# Reading a nanobody's interface with CheW

The target is CheW, a chemotaxis coupling protein, from a Polyangiaceae bacterium. Its site consists mostly of strands, with a short helix and some loop alongside. All structures and outcomes here are computed predictions, unverified by experiment.

Target sequence: MTRAIGTPKRRSRLRHDPDRSLVGFIVADVHYAVRIETVREIIVPVPLAQLPHLPAAVAGVADHRGDVIPVIDLRKRFGAPEGEPSSRTKWILIRTPGGDLGLAVDSITDVFGTAGQPIRSAPNVDGAMEGVVLGVTSYEDSMVFVLDTSAFDGVVSAVDGGQKPNWKGEY

Starting nanobody: DVQLQASGGGSVQAGGSLRLSCVASQNDFNPRAVGWYRQVPGSQRERVALIILKYTQYAGSVEGRFTISRDNAKNSIYLQMNNLKPEDSAVYYCRALETSGYWGQGTQVTVSS

Predicted starting complex, target first:
């Protein structure tokens, strides 16, 4: 590493960090994952408030530590059958270039690396998932769709452009 | 290469407790996610506990009895196992996300009736 820069904060080490690590989850019996570096927190669901004009796949907004975040219902986003929340239901809070948001998932499965199983192009991805899937990989004999978290930037922008909700964090 | 090794196993009577440790071969290794797994010979490995950042999750068979924790001062991850049952007998492994291909030798837990 050379000295002159404003790019990396660490200056003296070669990069070998396996940041290509994935958090796996299930939505409607399909396996997905997001890269762990985008994950801010995983929480159990809390009460949601509604705002006018939210995108159709947004379940609502939540107060998380004083910040208003939208929560996406991934079953609706992917056109899957509706399901009932269970004790396994979790929200994965992610950072996108447009801001933070939550992904409502049916369950967390495992964490795993992509070493030896590279993320590949996902042939035959239907239109509902086009532009949202970064690629595919395998874990424990299941095909896993890796999501491109930047695909959700429009959701964050829509919420930020609206009025701040007047809500209580009652559950 | 950094390796994780589970330790702290042993023999205990049913109803007893054990605390397993997950120790890294390098002291500055701080994994963002670690799983605890167990395996009985001839069976597939079962995930029993998972920690991702501060989030913890347990298999239904151990929930309420096992607790995963992290001690940042010692750079260690623990699995506290209480109210142990004979069906908890297995070789236990820990695995970090950053070392996902390595299982190590594990540590044997044996619970007598």
């Amino acid at each position: 590493m050379t000295r002159a820069i404003g790019t990396p904060k660490r200056r003296s080490r070669l990069r070998h960090d396996p940041d290509r690590s994935l958090v796996g989850f299930i939505v409607a019996d399909v396996h997905y994952a997001v890269r762990i570096e985008t994950v801010r927190e995983i929480i159990v669901p809390v009460p949601l408030a509604q705002l006018p004009h939210l995108p159709a796949a947004v379940a609502g907004v939540a107060d998380h530590r004083g910040d208003v975040i939208p929560v996406i219902d991934l079953r609706k986003r992917f056109g899957a059958p509706e399901g009932e929340p269970s004790s396994r239901t979790k929200w994965i809070l992610i950072r996108t270039p447009g801001g933070d948001l939550g992904l409502a998932v049916d369950s967390i499965t495992d964490v795993f690396g992509t070493a030896g199983q590279p993320i590949r192009s996902a042939p035959n991805v239907d239109g509902a998932m086009e532009g949202v899937v970064l690629g595919v990989t395998s874990y424990e004999d299941s095909m896993v769709f890796v999501l491109d978290t930047s695909a959700f930037d429009g959701v964050v922008s829509a919420v930020d452009g609206g009025q701040k909700p007047n809500w209580k964090g009652e559950y | 290469d950094v390796q994780l090794q589970a330790s702290g196993g042993g023999s205990v009577q049913a109803g007893g407790s054990l605390r397993l440790s997950c120790v890294a071969s390098q002291n500055d290794f701080n994994p963002r996610a670690v799983g605890w797994y167990r395996q009985v010979p001839g069976s597939q490995r079962e995930r029993v506990a998972l920690i991702i950042l501060k989030y913890t999750q347990y298999a239904g068979s151990v929930e309420g009895r096992f607790t995963i924790s992290r001690d940042n001062a010692k750079n260690s991850i623990y699995l506290q196992m209480n109210n142990l049952k004979p069906e908890d007998s297995a070789v236990y492994y820990c695995r970090a996300l950053e070392t996902s291909g390595y299982w190590g030798q594990g540590t044997q837990v044996t619970v007598s009736s």

Numbering runs sequentially along each chain, without an antibody scheme. The site includes the target's nonpolar V23, I36, I42, V111 and F112, along with polar residues such as S21, E37 and D110. Every change is made in the binder and judged against the parent sequence, the best design so far.

## 1. T99E+G101S

Problem: Does the T99E+G101S variant hold the target more tightly?

Solution: Seemingly yes, and it becomes the parent sequence. Neither original CDR3 residue has a steady contact. E99 now brushes target D19, R20 and S21, while S101 stays free. The binder resettles and its E98 gains a backbone hydrogen bond to target S21, which may anchor the loop.

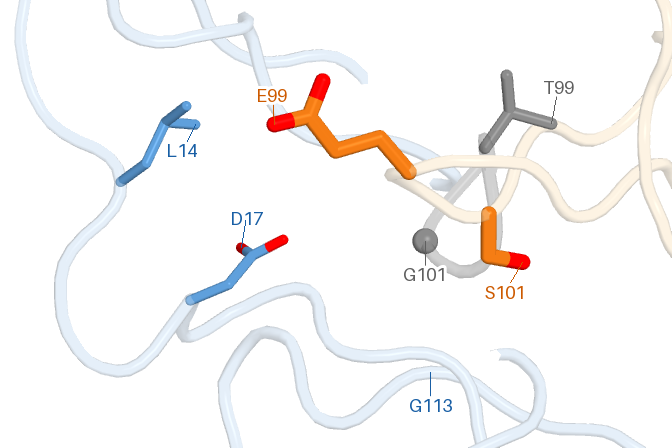
T99E+G101S near target L14, D17 and G113, with the old binder overlaid on the new pose, old side chains gray, new ones orange and target residues blue. Only one of the repeated predictions is pictured each time, with dashes for its possible hydrogen bonds; only those that persist from model to model count as bonds in the text.

## 2. Y55N+E99R

Problem: Should we worry that Y55N+E99R might wreck binding?

Solution: Yes, binding is predicted to worsen greatly. In CDR2, Y55 spans target I42, K90 and I108, whereas the smaller asparagine reaches only I42, adding a hydrogen bond to its backbone. R99 lies against target P18 and D19. Lost ring coverage and the charge reversal could both contribute.

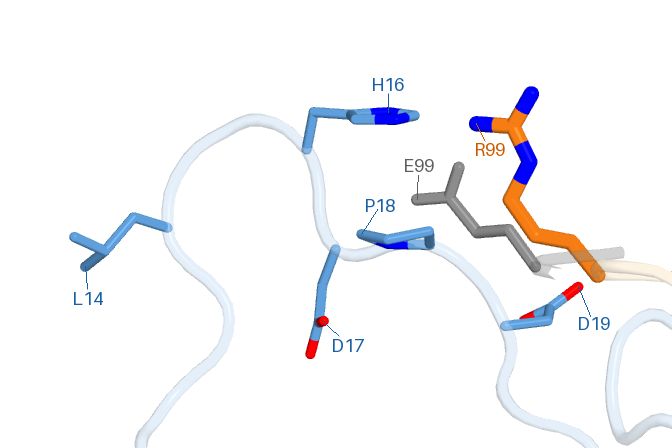
E99R with target L14 and H16 through D19.

## 3. A33V+R95T

Problem: Would you call A33V+R95T a stronger or weaker binder?

Solution: Much weaker, by prediction. Valine keeps alanine's contact with target V111, but short T95 loses arginine's hydrogen bond to that residue's backbone. The binder moves, and its framework R47 gives up a salt bridge to target E140.

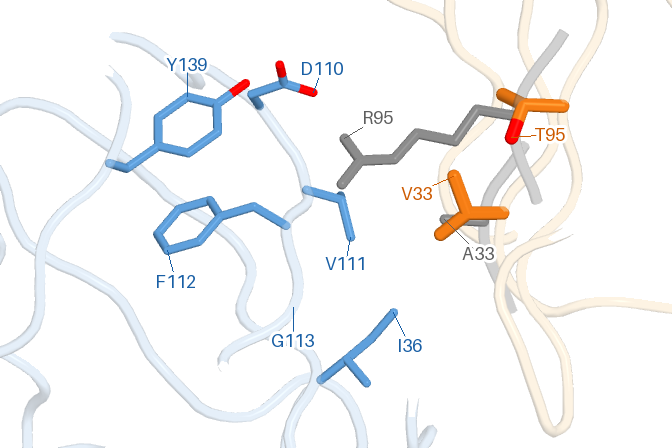
A33V+R95T with target I36, D110 through G113, and Y139.

## 4. R32H+L50I

Problem: Does R32H+L50I reduce affinity for the target?

Solution: Yes, predicted affinity falls sharply. In CDR1, R32 rests against target I36 and E37, but histidine keeps only I36. Position 50 remains marginal and no longer grazes target T109. A long, positive side chain may suit the acidic E37 better.

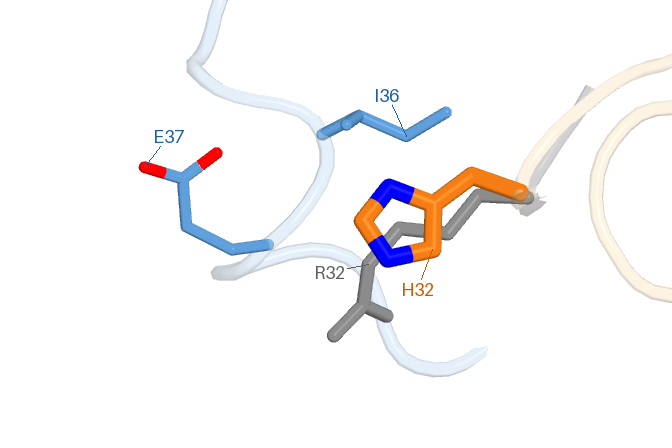
R32H with target I36 and E37.

## 5. R32Q+L50I

Problem: Does R32Q+L50I undermine what the parent sequence does well?

Solution: Yes, predicted binding weakens. Glutamine also loses target E37, and I50 grazes only target D110. Since L50I is shared with the previous variant, the milder decline suggests that flexible glutamine is tolerated better than histidine.

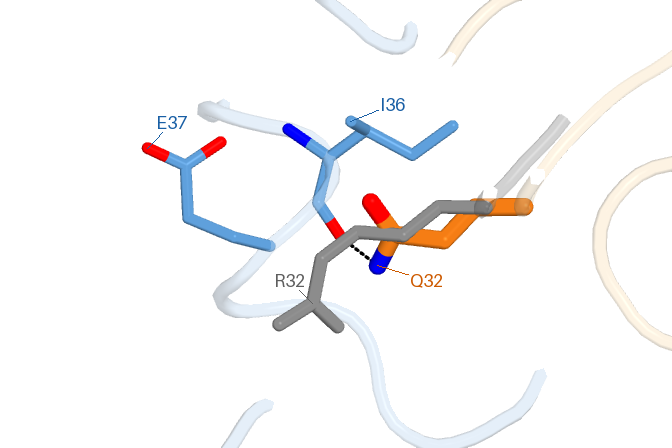
R32Q with target I36 and E37.

## 6. L97F+Y102F

Problem: Will the target be bound less tightly after L97F+Y102F?

Solution: No, more tightly in the model, so both changes carry forward. F97 meets the same target residues as leucine, S21, V111 and F112, perhaps covering them more fully. Position 102 has no steady contact either way. As the binder shifts, its R32 gains hydrogen bonds to the backbone of target I36 and V39, though its R95 loses the one to target V111.

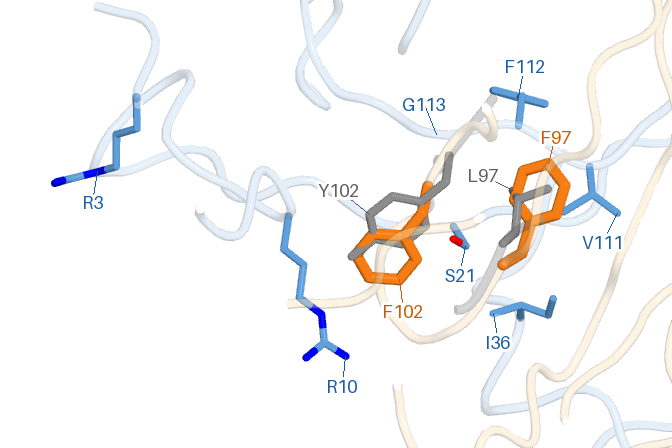
L97F+Y102F with target R3, R10, S21, I36 and V111 through G113.

## 7. R32N+Y55M

Problem: Does the R32N+Y55M variant hold the target more tightly?

Solution: Seemingly not; its predicted grip loosens. Methionine preserves tyrosine's contacts with target I42, K90 and I108. Asparagine keeps target I36 but loses E37 and arginine's backbone hydrogen bonds, making position 32 the likelier cause.

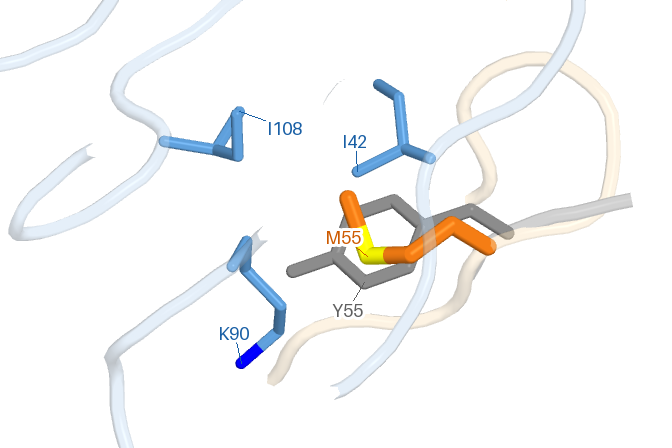
Y55M with target I42, K90 and I108.

## 8. R32E+I52Y

Problem: Is there reason to fear for binding with R32E+I52Y?

Solution: Yes, it is predicted to worsen greatly. The model cannot place this binder reliably, so its contacts are unknown. Glutamate might be repelled by target E37, and tyrosine might crowd the patch I52 occupies among target V23, I42 and V111.

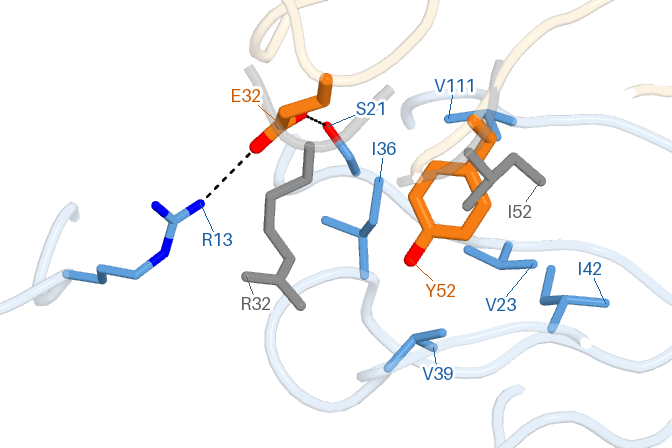
R32E+I52Y with target R13, S21, V23, I36, V39, I42 and V111.

## 9. I52L+K54S

Problem: Would I52L+K54S make a stronger or weaker binder?

Solution: Stronger, by prediction, and it becomes the parent sequence. Leucine keeps isoleucine's partners and adds target I36, so branching farther from the backbone may fit this nonpolar patch better. S54 brushes target I42, where lysine has no steady contact, and binder L53 gains target E41. Either change could be responsible.

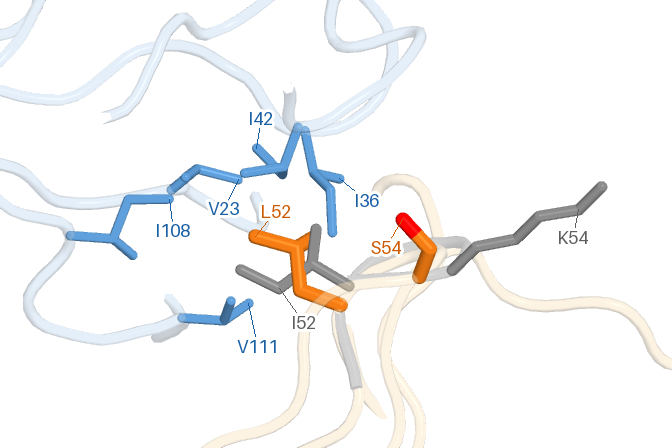
I52L+K54S with target V23, I36, I42, I108 and V111.

## 10. R32Y+A33V

Problem: Does R32Y+A33V lower the binder's affinity?

Solution: Yes, predicted affinity drops steeply. Tyrosine touches target I36 but loses E37 and the hydrogen bond to V39. V33 still meets target V111. Both variants carrying A33V fare badly, hinting at limited room, though neither isolates it.

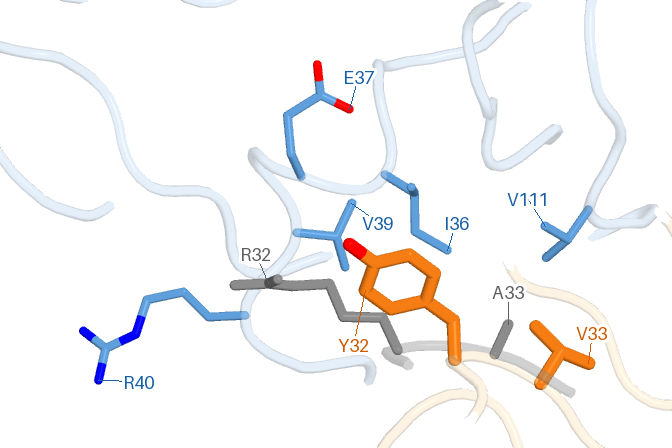
R32Y+A33V with target I36, E37, V39, R40 and V111.

## 11. L52Y+E99D

Problem: Does L52Y+E99D undermine the parent sequence's hold?

Solution: Yes, severely, in the prediction. Both new residues keep their predecessors' partners, including the backbone hydrogen bond from position 99 to target S21. However, binder A33 loses target V111, and binder L53 loses target V39 and R40. The bulky tyrosine may be prying its neighbours away.

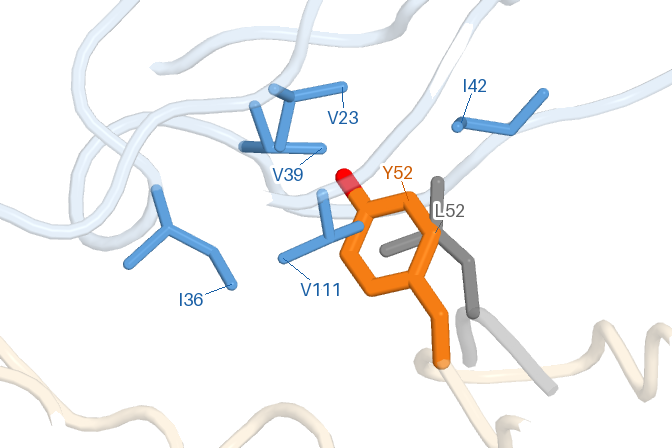
L52Y with target V23, I36, V39, I42 and V111.

## 12. R32I+F97L

Problem: Will R32I+F97L leave the target less tightly bound?

Solution: Yes, far less tightly, as modelled. Isoleucine's side chain cannot donate a hydrogen bond to target V39, and it retains only I36. L97 keeps target V111 and F112 but misses S21, while binder S100 loses target D19 and S21. Both loops appear to suffer.

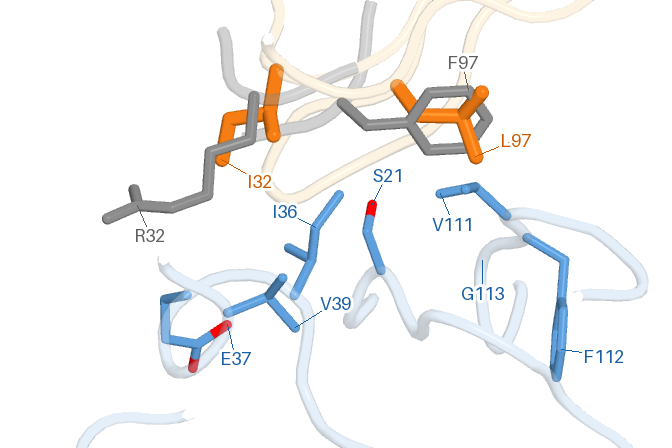
R32I+F97L with target S21, I36, E37, V39 and V111 through G113.

## 13. R32K+F97Y

Problem: Does the R32K+F97Y variant grip more tightly?

Solution: Seemingly not; its predicted grip stays similar, and the parent sequence is kept. Lysine, long and positive like arginine, touches target I36 and hydrogen-bonds to the backbone of E37 and V39. Y97 keeps phenylalanine's contacts and adds a hydrogen bond to target V111's backbone. Both changes preserve the essential chemistry, which may explain the tie.

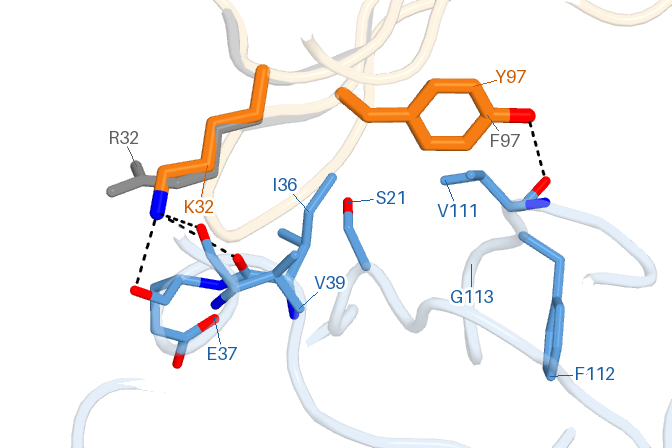
R32K+F97Y with target S21, I36, E37, V39 and V111 through G113.

## 14. L52I+F97W

Problem: Should L52I+F97W make us worry about binding?

Solution: Yes, it is predicted to worsen. Returning to isoleucine gives up target I36. Tryptophan keeps target S21 and V111 but loses F112, and the binder shifts, so the larger ring may fit less well than phenylalanine.

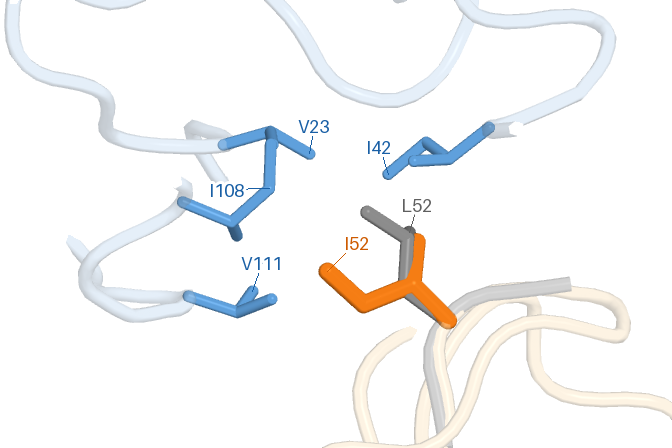
L52I with target V23, I42, I108 and V111, the old binder overlaid on the new pose.

## 15. R32N+F97N

Problem: Is R32N+F97N a stronger or weaker binder?

Solution: Much weaker, the model predicts. N32 again keeps only target I36. N97 hydrogen-bonds to target S21 and still touches V111, but loses F112. A small polar group probably makes a poor substitute for a ring on this largely nonpolar surface.

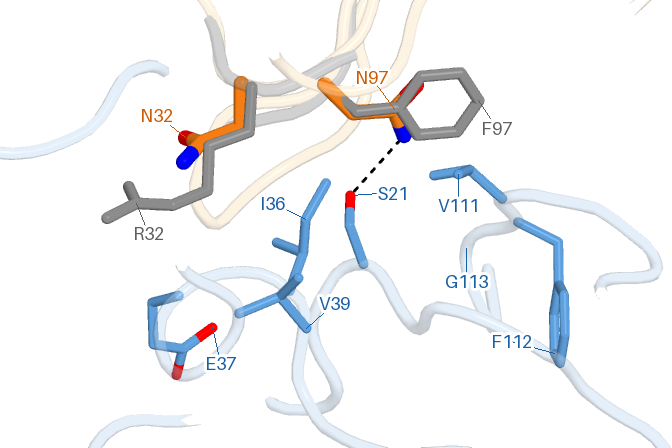
R32N+F97N with target S21, I36, E37, V39 and V111 through G113.

## 16. R32E+Y55P

Problem: Does R32E+Y55P reduce affinity?

Solution: Yes, computed affinity decreases greatly. E32 forms a salt bridge with target R15 but abandons E37 and V39. Proline meets target I42 and I43, losing K90 and I108, and may also distort CDR2. The new salt bridge apparently cannot offset these losses.

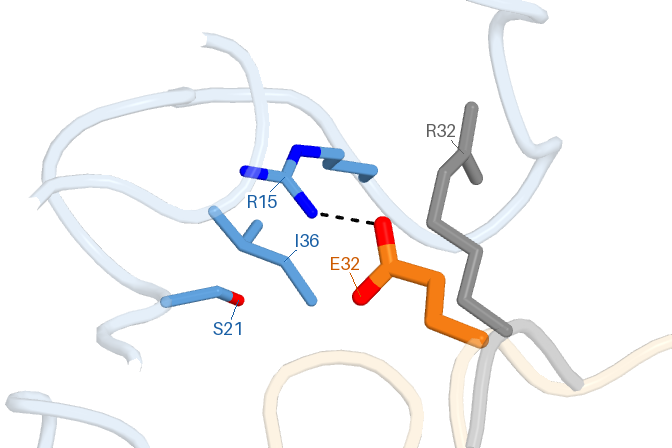
R32E with target R15, S21 and I36, the old binder overlaid on the new pose.

## 17. F97Y+S101E

Problem: Does F97Y+S101E undermine what already works?

Solution: Yes, predicted binding suffers heavily. Y97 again keeps the ring's contacts and bonds to target V111's backbone. E101 trades serine's light touch on target S21 for a hydrogen bond to G113's backbone, and binder E98 loses its bond to target S21. Because F97Y is tolerated alongside R32K, suspicion falls on adding another acid to this loop.

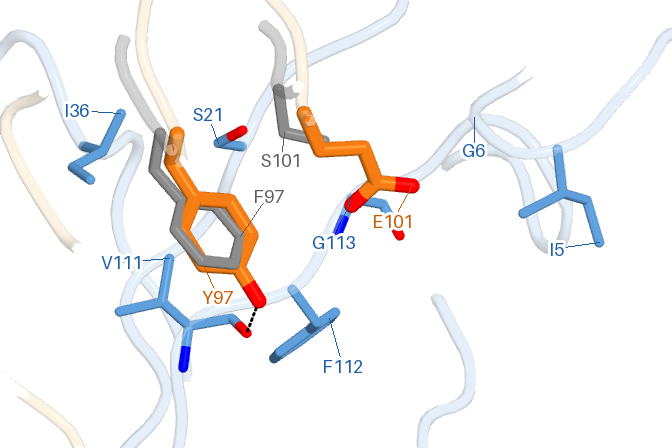
F97Y+S101E with target I5, G6, S21, I36 and V111 through G113.

## 18. L53F+F97M

Problem: Will the target be held less tightly after L53F+F97M?

Solution: Yes, far less tightly, by prediction. F53 keeps leucine's partners, target V39, R40 and E41. M97 retains only target V111, losing S21 and F112, and binder L52 loses target I36. New backbone hydrogen bonds to target R15 and D17 seem not to replace that packing.

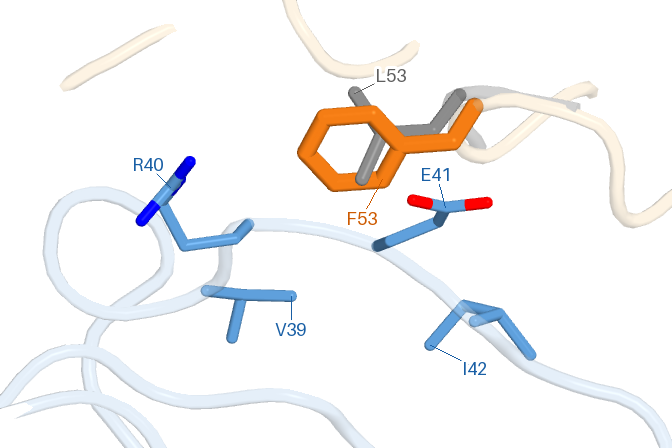
L53F with target V39 through I42.

## What CheW wants from a binder

The best design is variant 9, carrying I52L+K54S+L97F+T99E+G101S+Y102F. It is predicted to bind far better than the start, with a confidently modelled interface.

Final sequence: DVQLQASGGGSVQAGGSLRLSCVASQNDFNPRAVGWYRQVPGSQRERVALILLSYTQYAGSVEGRFTISRDNAKNSIYLQMNNLKPEDSAVYYCRAFEESSFWGQGTQVTVSS

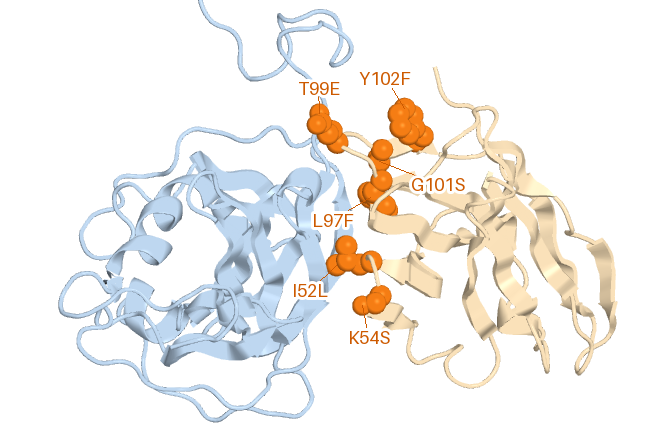
The final complex, with the target pale blue, the binder pale orange and side chains that differ from the start as orange spheres.

The predictions favor a well-fitted nonpolar centre: leucine at binder position 52 against target V23, I36, I42 and V111, and phenylalanine, or possibly tyrosine, at 97 against target S21, V111 and F112. Binder A33, L50, L53 and Y55 extend that cover.

Around it, they favor arginine, or possibly lysine, at binder position 32 to reach the target backbone at V39. Binder residues 98 to 100 hold target S21 through backbone hydrogen bonds, while framework R47 pairs with target D110.

Since changes come in pairs, individual blame is tentative. Still, the predictions argue against a neutral or acidic residue at binder position 32, valine at 33, tyrosine at 52, short replacements at 55, tryptophan or nonaromatic residues at 97, and glutamate at 101. A new hydrogen bond or salt bridge seldom appears to repay lost packing.